# Substitutions in a nanobody directed at a Bacillota pyruvate kinase

The starting design was a nanobody (VHH) modelled against a sequence from a Bacillota pyruvate kinase, possibly a single domain of it. Every structure and every effect on binding described here came from computation rather than experiment.

Target sequence: MKGIIDRFEGDIAVIELENNEFIDVNISDLPKNISTGDVIELLDGKINLCIDETKHKKQAIEDLMDELFE

Starting design: QVQLQESGGGLVQPGGSLRLSCAASGLITAADILSWVRQAPGEGREWVSFIDRNGDSTYYADSVKGRFTIARDNVKNTLYLLMDSLKSDDTAVYYCARFNLWRREVESWGQGTQVTVSS

Predicted complex (target, then binder):
Amino acid sequence: MKGIIDRFEGDIAVIELENNEFIDVNISDLPKNISTGDVIELLDGKINLCIDETKHKKQAIEDLMDELFE
Amino acid sequence: QVQLQESGGGLVQPGGSLRLSCAASGLITAADILSWVRQAPGEGREWVSFIDRNGDSTYYADSVKGRFTIARDNVKNTLYLLMDSLKSDDTAVYYCARFNLWRREVESWGQGTQVTVSS
């Protein structure tokens, strides 16, 4: 299951999941150098940074905007 | 539920400037992408610019690059479009739209604000 880092509140990262749910995660359980807007994957109780999806988010958004509009 | 309301349109001379505003009510999340879309008379809708929620990345259609600036004020929950060097081809109704990356659809539209660039 994938998600996006929504915000940080103290030692907690709030993550928006692709099913529209929000979860709280201790920042100590996350990879280093995590930022808001980063794409993550929750798999088998582990959280991993999706570097490729984070990097390709711009292009995916542009492609979708082109699909929805001229 | 997010509601969007545009303002700041009007009549302007070629070469002039306008600032559009879009006030949002409700929660804007990291999966939300805020955008400006325009529609000229008799034409389809054309995306103009979009910005991620945090304002870290801004994107522009080729037709407006270097002339338009998108910005967001997270405190006021307001989206802006600063339009400079306006041309007659920019005449359109400008809509603010909230697009969700996960659901891959536009979930909120504003009512639109008219921009007319005419001598």
């Amino acid at each position: 299951m994938k998600g996006i880092i929504d915000r940080f509140e103290g030692d907690i990262a709030v993550i928006e999941l692709e099913n529209n749910e929000f979860i709280d995660v201790n920042i100590s359980d996350l990879p280093k150098n995590i930022s808001t807007g980063d794409v993550i994957e929750l798999l088998d109780g582990k959280i991993n940074l999706c570097i490729d999806e984070t990097k390709h988010k711009k292009q995916a958004i542009e492609d979708l905007m082109d699909e929805l509009f001229e | 539920q997010v509601q969007l309301q545009e303002s700041g349109g009007g009549l302007v001379q070629p070469g002039g400037s306008l600032r559009l505003s879009c006030a949002a009510s409700g929660l804007i999340t990291a999966a939300d992408i805020l955008s400006w879309v325009r529609q000229a008379p008799g034409e389809g809708r054309e995306w103009v610019s979009f910005i991620d929620r945090n304002g870290d990345s801004t994107y522009y259609a080729d037709s407006v690059k270097g002339r338009f600036t998108i910005a967001r004020d997270n405190v006021k929950n307001t989206l802006y479009l600063l339009m400079d060097s306006l041309k007659s081809d920019d005449t359109a109704v400008y809509y603010c739209a909230r697009f969700n990356l996960w659901r891959r659809e536009v979930e909120s539209w504003g009512q639109g604000t008219q921009v007319t660039v005419s001598s």

The nanobody sat across two surfaces. On the target's strands, Thr29, Ala30 and Ala31 of the binder's first loop (CDR1) hydrogen-bonded to Asp6 or Glu16, Arg53 of CDR2 formed a salt bridge with target Asp6, and Trp102 of CDR3 covered a patch around target Ile4. Along the target's helix, Ile61, Leu64, Met65, Leu68 and the adjoining Phe69 formed a hydrophobic stripe. The binder met it with loop residues, including Ile33, Phe50 and Phe99, and with framework residues Val37, Trp47 and Trp109. Each mutant of the binder was compared with the parent sequence, meaning the best design up to that point.

(1) In the Arg103His mutant, the binder's predicted hold on the target was essentially unchanged. This CDR3 arginine had hydrogen-bonded to target Asn20. Histidine kept the bond and also rested against that residue, but the added contact brought no evident advantage, and arginine was retained.

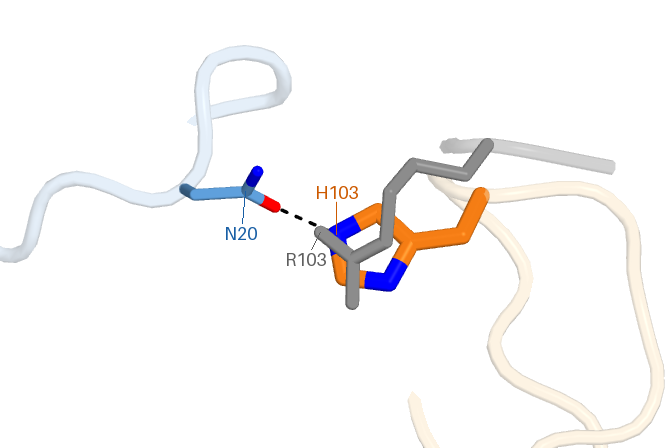
Arg103His beside target Asn20, with the old side chain in gray, the new one in orange and the target in blue. These views use one predicted model apiece and draw its polar contacts as dashes; the text follows the consensus of the predictions, so the two can differ.

(2) In this binder, Phe50Leu did not appreciably alter computed binding. The CDR2 ring had spanned target Ile61, Glu62 and Met65, whereas leucine reached only Met65. A smaller hydrophobic group apparently sufficed, although it gave no reason to change the parent sequence.

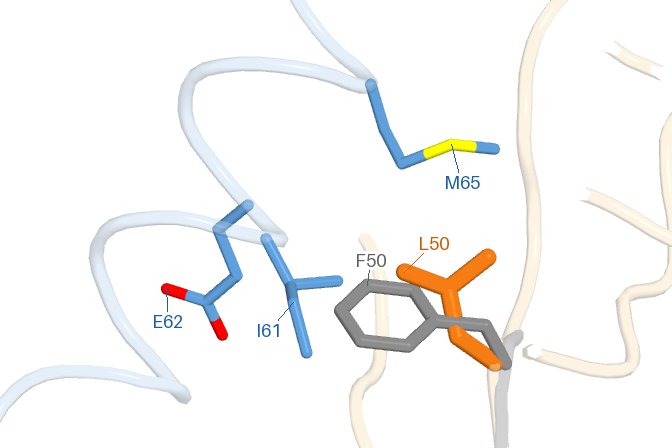
Phe50Leu with target Ile61, Glu62 and Met65.

(3) The next mutant carried Phe99Tyr, and the predicted verdict was neutral for binding. Tyrosine preserved this CDR3 position's contacts with target Leu64 and Leu68 and added Met65. The hydrophobic stripe seemed to accept either ring, and phenylalanine stayed.

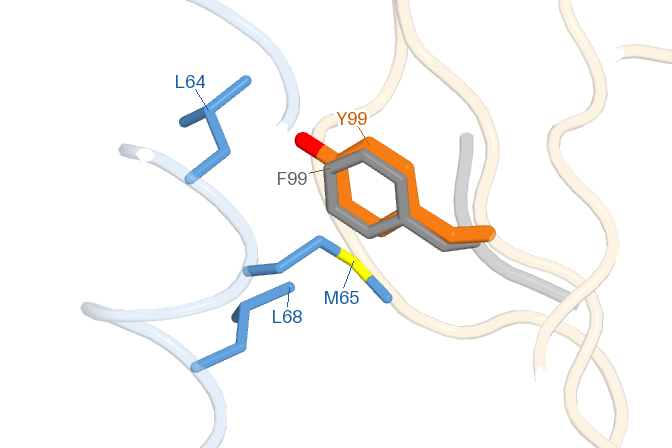
Phe99Tyr with target Leu64, Met65 and Leu68.

(4) With Ala31Leu, the binder's modelled hold on the target was weaker. Alanine in CDR1 had made a backbone hydrogen bond to target Glu16, and the leucine mutant could not be placed reliably. A backbone lying so close to the target may have left little room for a larger side chain.

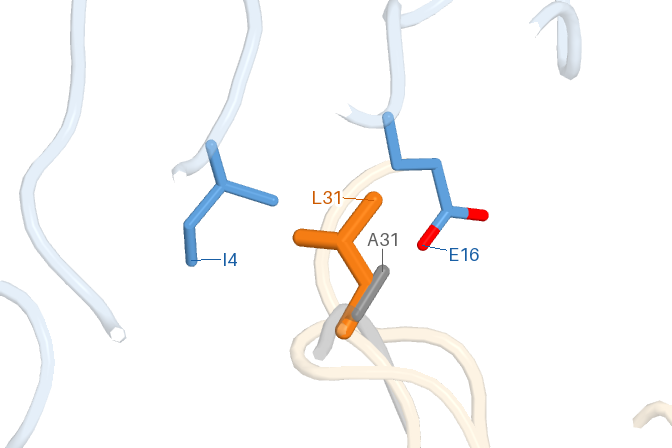
Ala31Leu with target Ile4 and Glu16.

(5) Phe99Trp left predicted binding much as it was. The indole lay on target Leu64 and Leu68, as the phenyl ring had, and binder Arg45 gained a contact with target Phe69. Extra aromatic surface appeared to be tolerated without being useful, and it was not adopted.

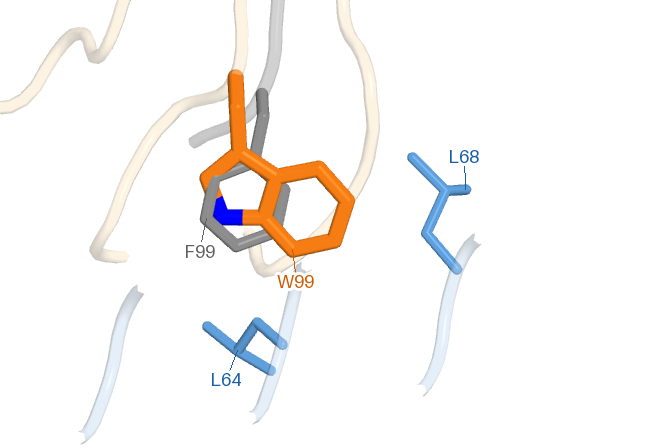
Phe99Trp with target Leu64 and Leu68.

(6) For Ala30His, the computed verdict was destabilizing for binding. The CDR1 alanine had nestled against target Ile4 and Asp6, with a backbone hydrogen bond to the latter. No dependable binding geometry emerged for the mutant, so crowding by the imidazole ring was only a plausible explanation.

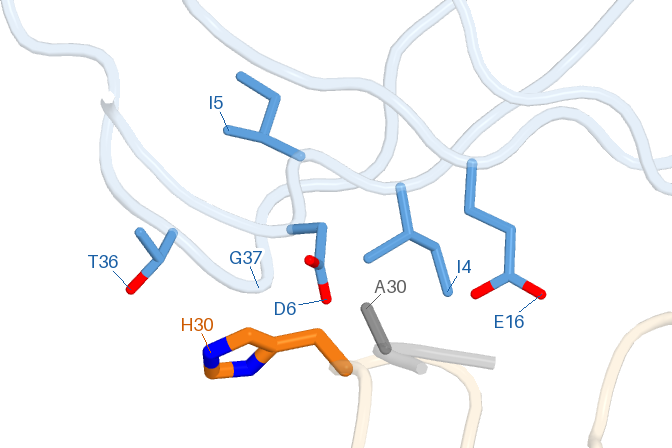
Ala30His with target Ile4, Asp6, Glu16 and their neighbours.

(7) In the Asp56Lys mutant, the expected hold on the target was about the same. The CDR2 aspartate had no consistent partner, and lysine merely grazed target Ser35, while binder Arg45 again met target Phe69. The position was probably too peripheral for charge reversal to matter, and aspartate remained.

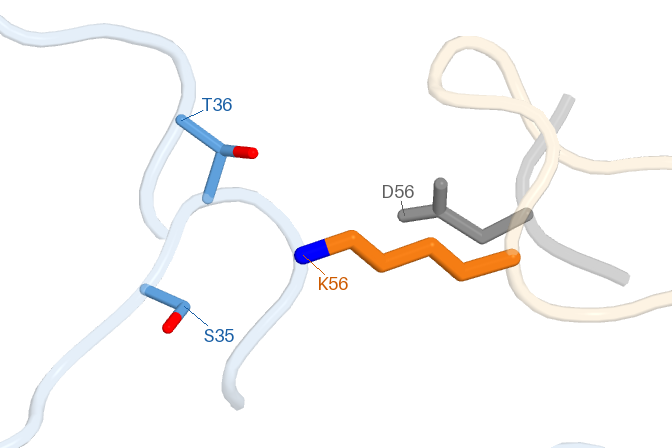
Asp56Lys with target Ser35 and Thr36.

(8) In this binder, Trp102Arg reduced predicted binding. The CDR3 tryptophan had covered target Lys2, Gly3, Ile4, Glu16, Leu17 and Glu18, whereas the placement of the mutant was uncertain. Despite its two glutamates, this patch seemed to need nonpolar cover more than a complementary charge.

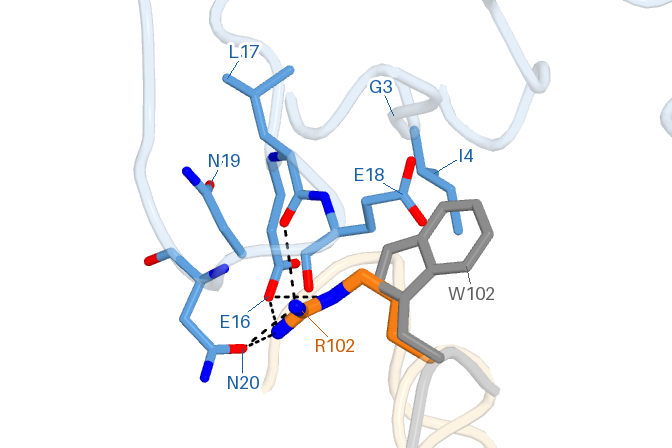
Trp102Arg with target Gly3, Ile4 and Glu16 through Asn20.

(9) The substitution Thr29Ile was predicted to destabilize binding. Threonine in CDR1 had touched target Glu16 and Phe22 and hydrogen-bonded to the glutamate. Isoleucine is similarly branched but has no hydroxyl, so loss of that bond was a likely cause, although the mutant gave no trustworthy structure to confirm it.

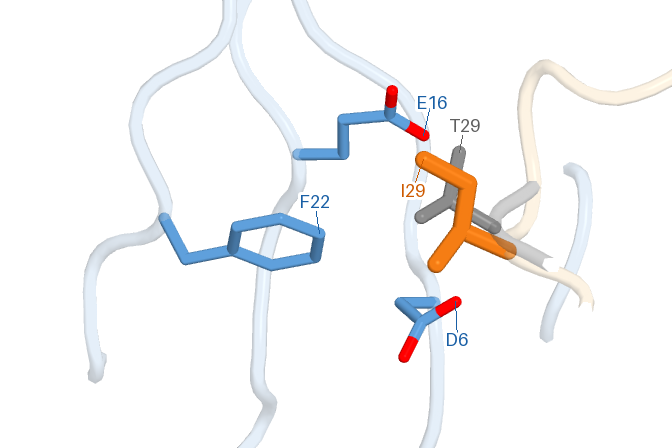
Thr29Ile with target Asp6, Glu16 and Phe22.

(10) In the Ala31Arg mutant, the binder's computed grip was weaker. Alanine's backbone hydrogen bond to target Glu16 gave way to a poorly defined arrangement. Arginine might have paired with that glutamate, yet it lost ground as leucine had, which suggested that size was the constraint.

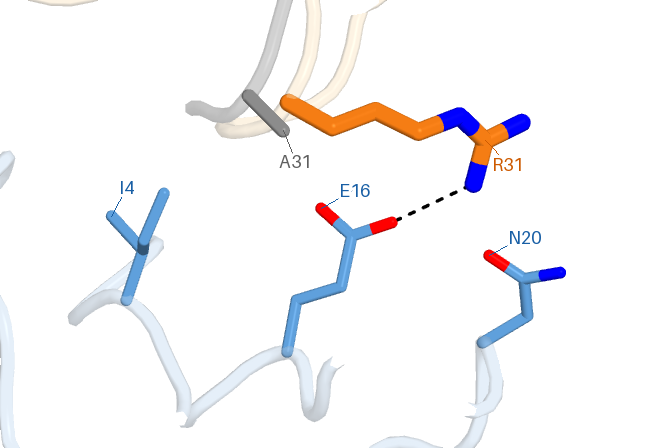
Ala31Arg with target Ile4, Glu16 and Asn20.

(11) Phe99Arg lowered modelled binding. Phenylalanine had rested on target Leu64 and Leu68, and no convincing fit was found with arginine. Since both aromatic replacements had been tolerated, the penalty probably came from bringing a charge onto the hydrophobic face of the helix.

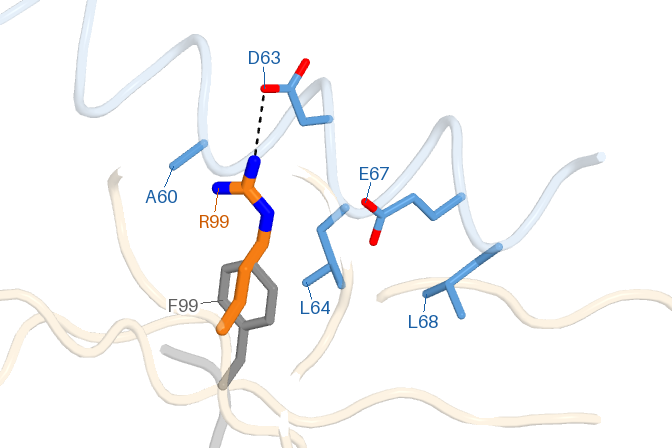
Phe99Arg with target Ala60, Asp63, Leu64, Glu67 and Leu68.

(12) For Arg103Gln, the prediction was neutral for binding. Glutamine maintained the hydrogen bond to target Asn20, while binder Arg53 lost its packing against target Asp6. Three different polar side chains had now served about equally at position 103, and the starting design remained the parent sequence.

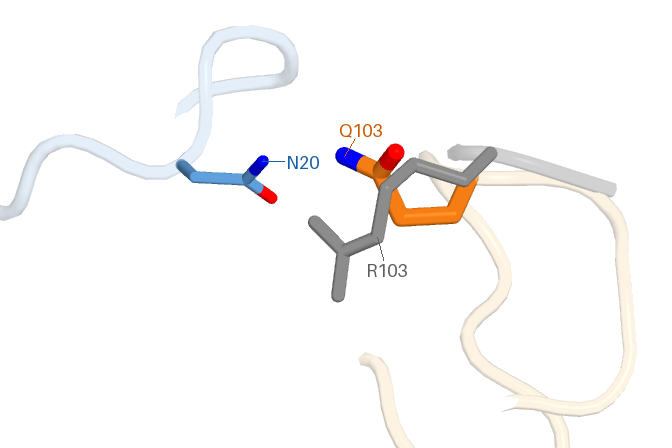
Arg103Gln with target Asn20.

(13) With Ala30Asp, the predicted hold on the target was weaker. Alanine had fitted against target Ile4 and Asp6, but the mutant's contacts could not be assigned with confidence. Aspartate would add bulk and set a negative charge beside target Asp6, and either could have disturbed the close backbone approach.

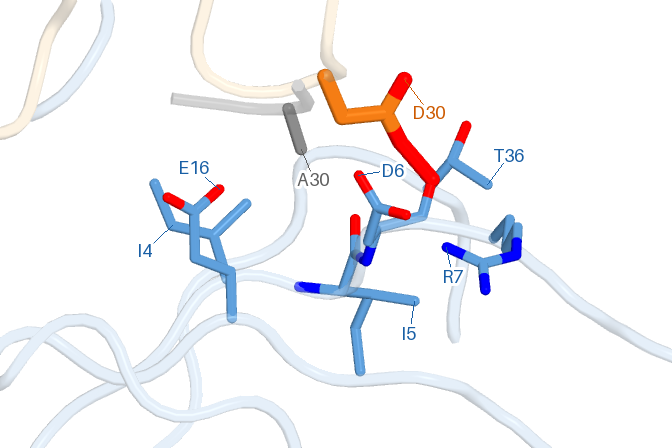
Ala30Asp with target Ile4 through Arg7, Glu16 and Thr36.

(14) In this binder, Trp102Leu greatly boosted predicted binding. Leucine covered the same target residues as tryptophan, Lys2 to Ile4 and Glu16 to Glu18, but the surrounding contacts shifted. Binder Ala31 and Leu101 now met target Ile4 in place of binder Ala30, and target Glu16 gained a salt bridge with binder Arg103 while losing its backbone hydrogen bond from binder Ala31. A smaller, still nonpolar side chain may have let both loops settle more favorably on the strands. This mutant became the parent sequence.

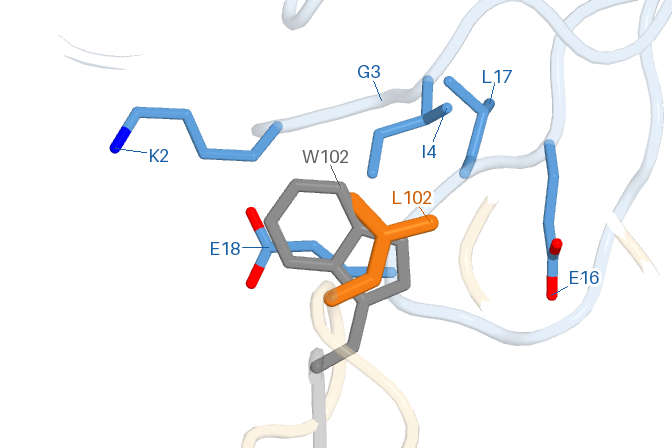
Trp102Leu with target Lys2, Gly3, Ile4, Glu16, Leu17 and Glu18.

(15) Ile33Tyr, made on the new parent sequence, was computed to be neutral for binding. Tyrosine kept this CDR1 position's contact with target Ile61 and added a hydrogen bond to target Lys57. Losses elsewhere may have offset it: binder Arg53 no longer packed against target Asp6, and binder Asn54 lost its hydrogen bond to target Thr36. The parent sequence was unchanged.

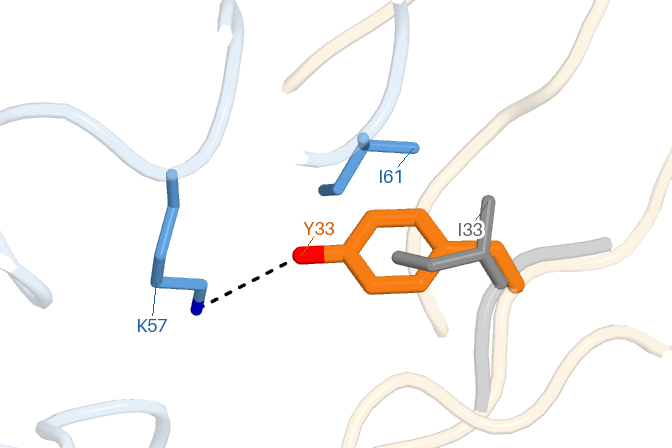
Ile33Tyr with target Lys57 and Ile61.

(16) In the Ile33Trp mutant, the modelled hold on the target was weaker. Tryptophan, like isoleucine, touched only target Ile61. The same contacts of binder Arg53 and Asn54 were lost as with tyrosine, and binder Tyr59 also parted from target Glu62. The larger ring may have displaced the neighbouring CDR2.

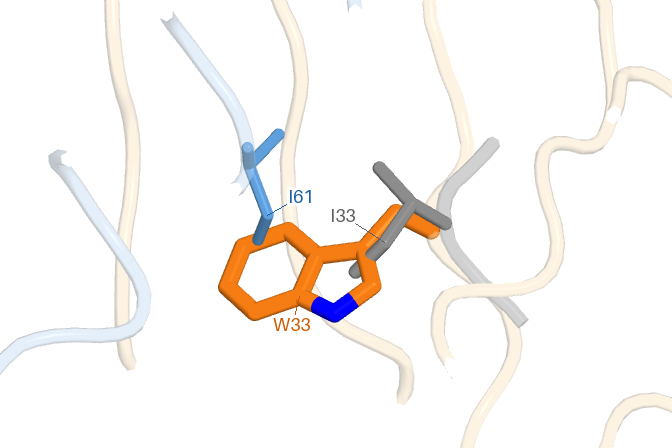
Ile33Trp with target Ile61.

(17) Phe99Val improved computed binding. Where phenylalanine had lain on target Leu64 and Leu68, valine met Met65, Leu68 and Phe69. Binder Asn100 gained a hydrogen bond to target Glu16, and binder Arg104 a salt bridge with target Glu67, although binder Arg53 and Leu101 lost packing against target Asp6 and Lys57, respectively. The compact hydrophobic residue plausibly allowed CDR3 to seat its polar groups better. It was carried forward alongside Trp102Leu.

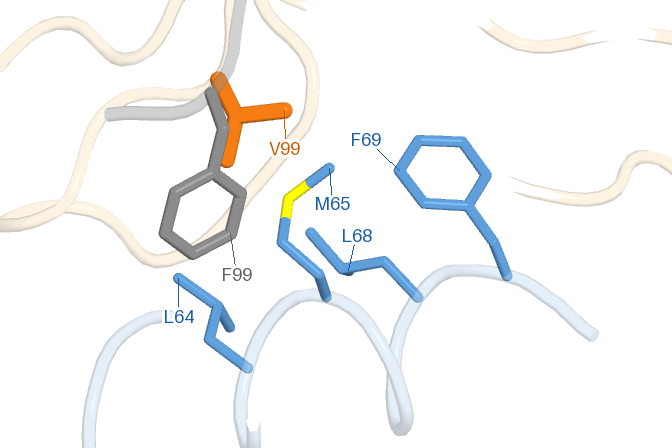
Phe99Val with target Leu64, Met65, Leu68 and Phe69.

(18) Ile33Tyr was next made on the parent sequence containing Val99, and the predicted verdict was stabilizing for binding. Tyrosine retained the contact with target Ile61, this time without a hydrogen bond to target Lys57. Binder Tyr59 reached target Ile61, and binder Leu101 reached target Lys57 and Ala60. In exchange, binder Val99 left target Leu68 and Phe69, and binder Ala30 lost its packing against target Asp6. The benefit appeared to depend on Val99, perhaps because it left more room for the ring, and the substitution was kept.

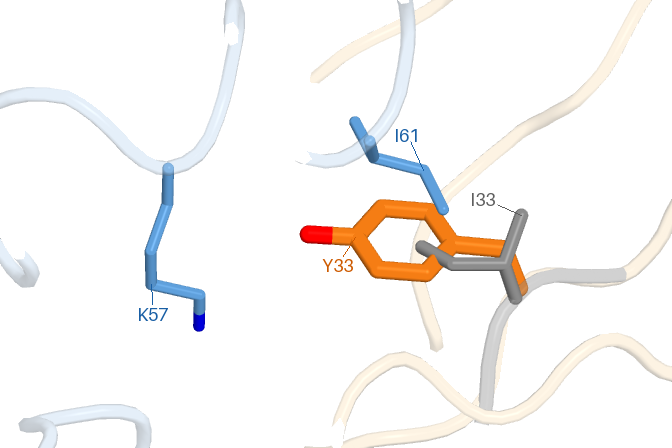
Ile33Tyr with target Lys57 and Ile61.

(19) In the Ala30Tyr mutant, the binder's expected hold on the target was weaker. Tyrosine preserved the backbone hydrogen bond to target Asp6 and spread over target Asp6, Thr36 and Gly37. However, binder Arg53 lost both its salt bridge and its hydrogen bond to that aspartate, and binder Ala31 separated from target Ile4. The ring apparently displaced interactions worth more than those it supplied.

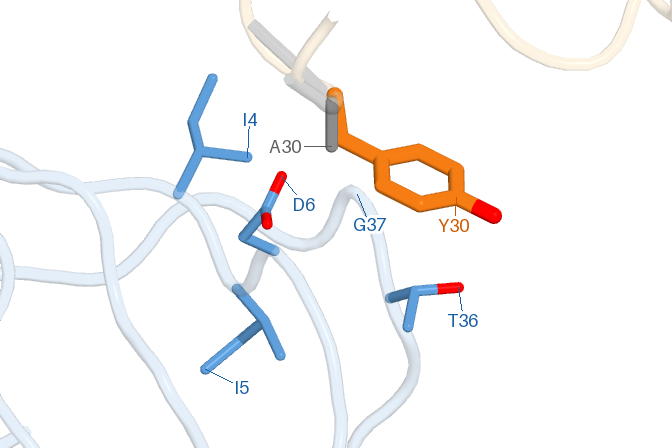
Ala30Tyr with target Ile4, Ile5, Asp6, Thr36 and Gly37.

The best design overall was Ile33Tyr + Phe99Val + Trp102Leu. Its predicted binding was far stronger than that of the starting design, and its interface was modelled with confidence.

Final design: QVQLQESGGGLVQPGGSLRLSCAASGLITAADYLSWVRQAPGEGREWVSFIDRNGDSTYYADSVKGRFTIARDNVKNTLYLLMDSLKSDDTAVYYCARVNLLRREVESWGQGTQVTVSS

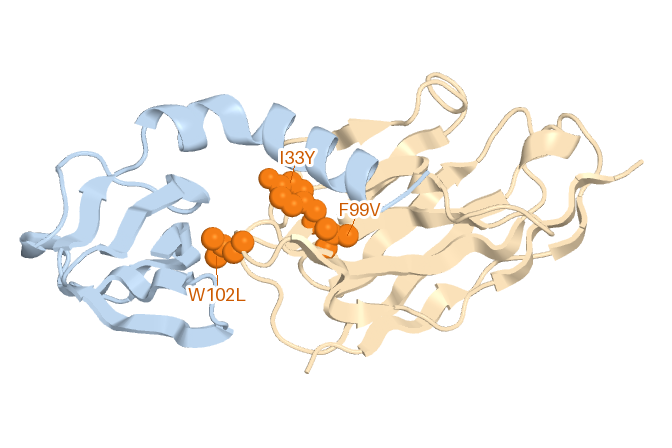
The final complex, with the target in pale blue, the binder in pale orange and the side chains of binder Tyr33, Val99 and Leu102 as orange spheres.

On the target's strands, the predictions favored a medium-sized aliphatic side chain at binder position 102, where leucine gave the largest gain, and small residues at binder positions 30 and 31. The acidic residues there were met by polar partners: binder Arg53 at target Asp6, and binder Thr29, Asn100 and Arg103 at target Glu16. Histidine and glutamine were tolerated at binder position 103, but were tested only before its salt bridge had formed.

Along the helix, the predictions favored a compact hydrophobic residue at binder position 99, combined with tyrosine at 33. Binder Tyr33, Phe50, Tyr59 and Leu101 surrounded target Ile61, binder Trp47, Phe50 and Val99 covered target Met65, and binder Val37, Trp47, Val106 and Trp109 enclosed target Phe69. Binder Arg104 added a salt bridge to target Glu67. Most of these positions were never varied, so their importance was inferred from contacts alone.

The binder changes that the predictions disfavored were arginine at 99 or 102, larger or charged residues at 30 or 31, isoleucine in place of the hydroxyl-bearing Thr29, and tryptophan at 33, at least beside Phe99. Overall, they favored side chains sized to let their neighbours reach the target over those that simply made more contacts of their own.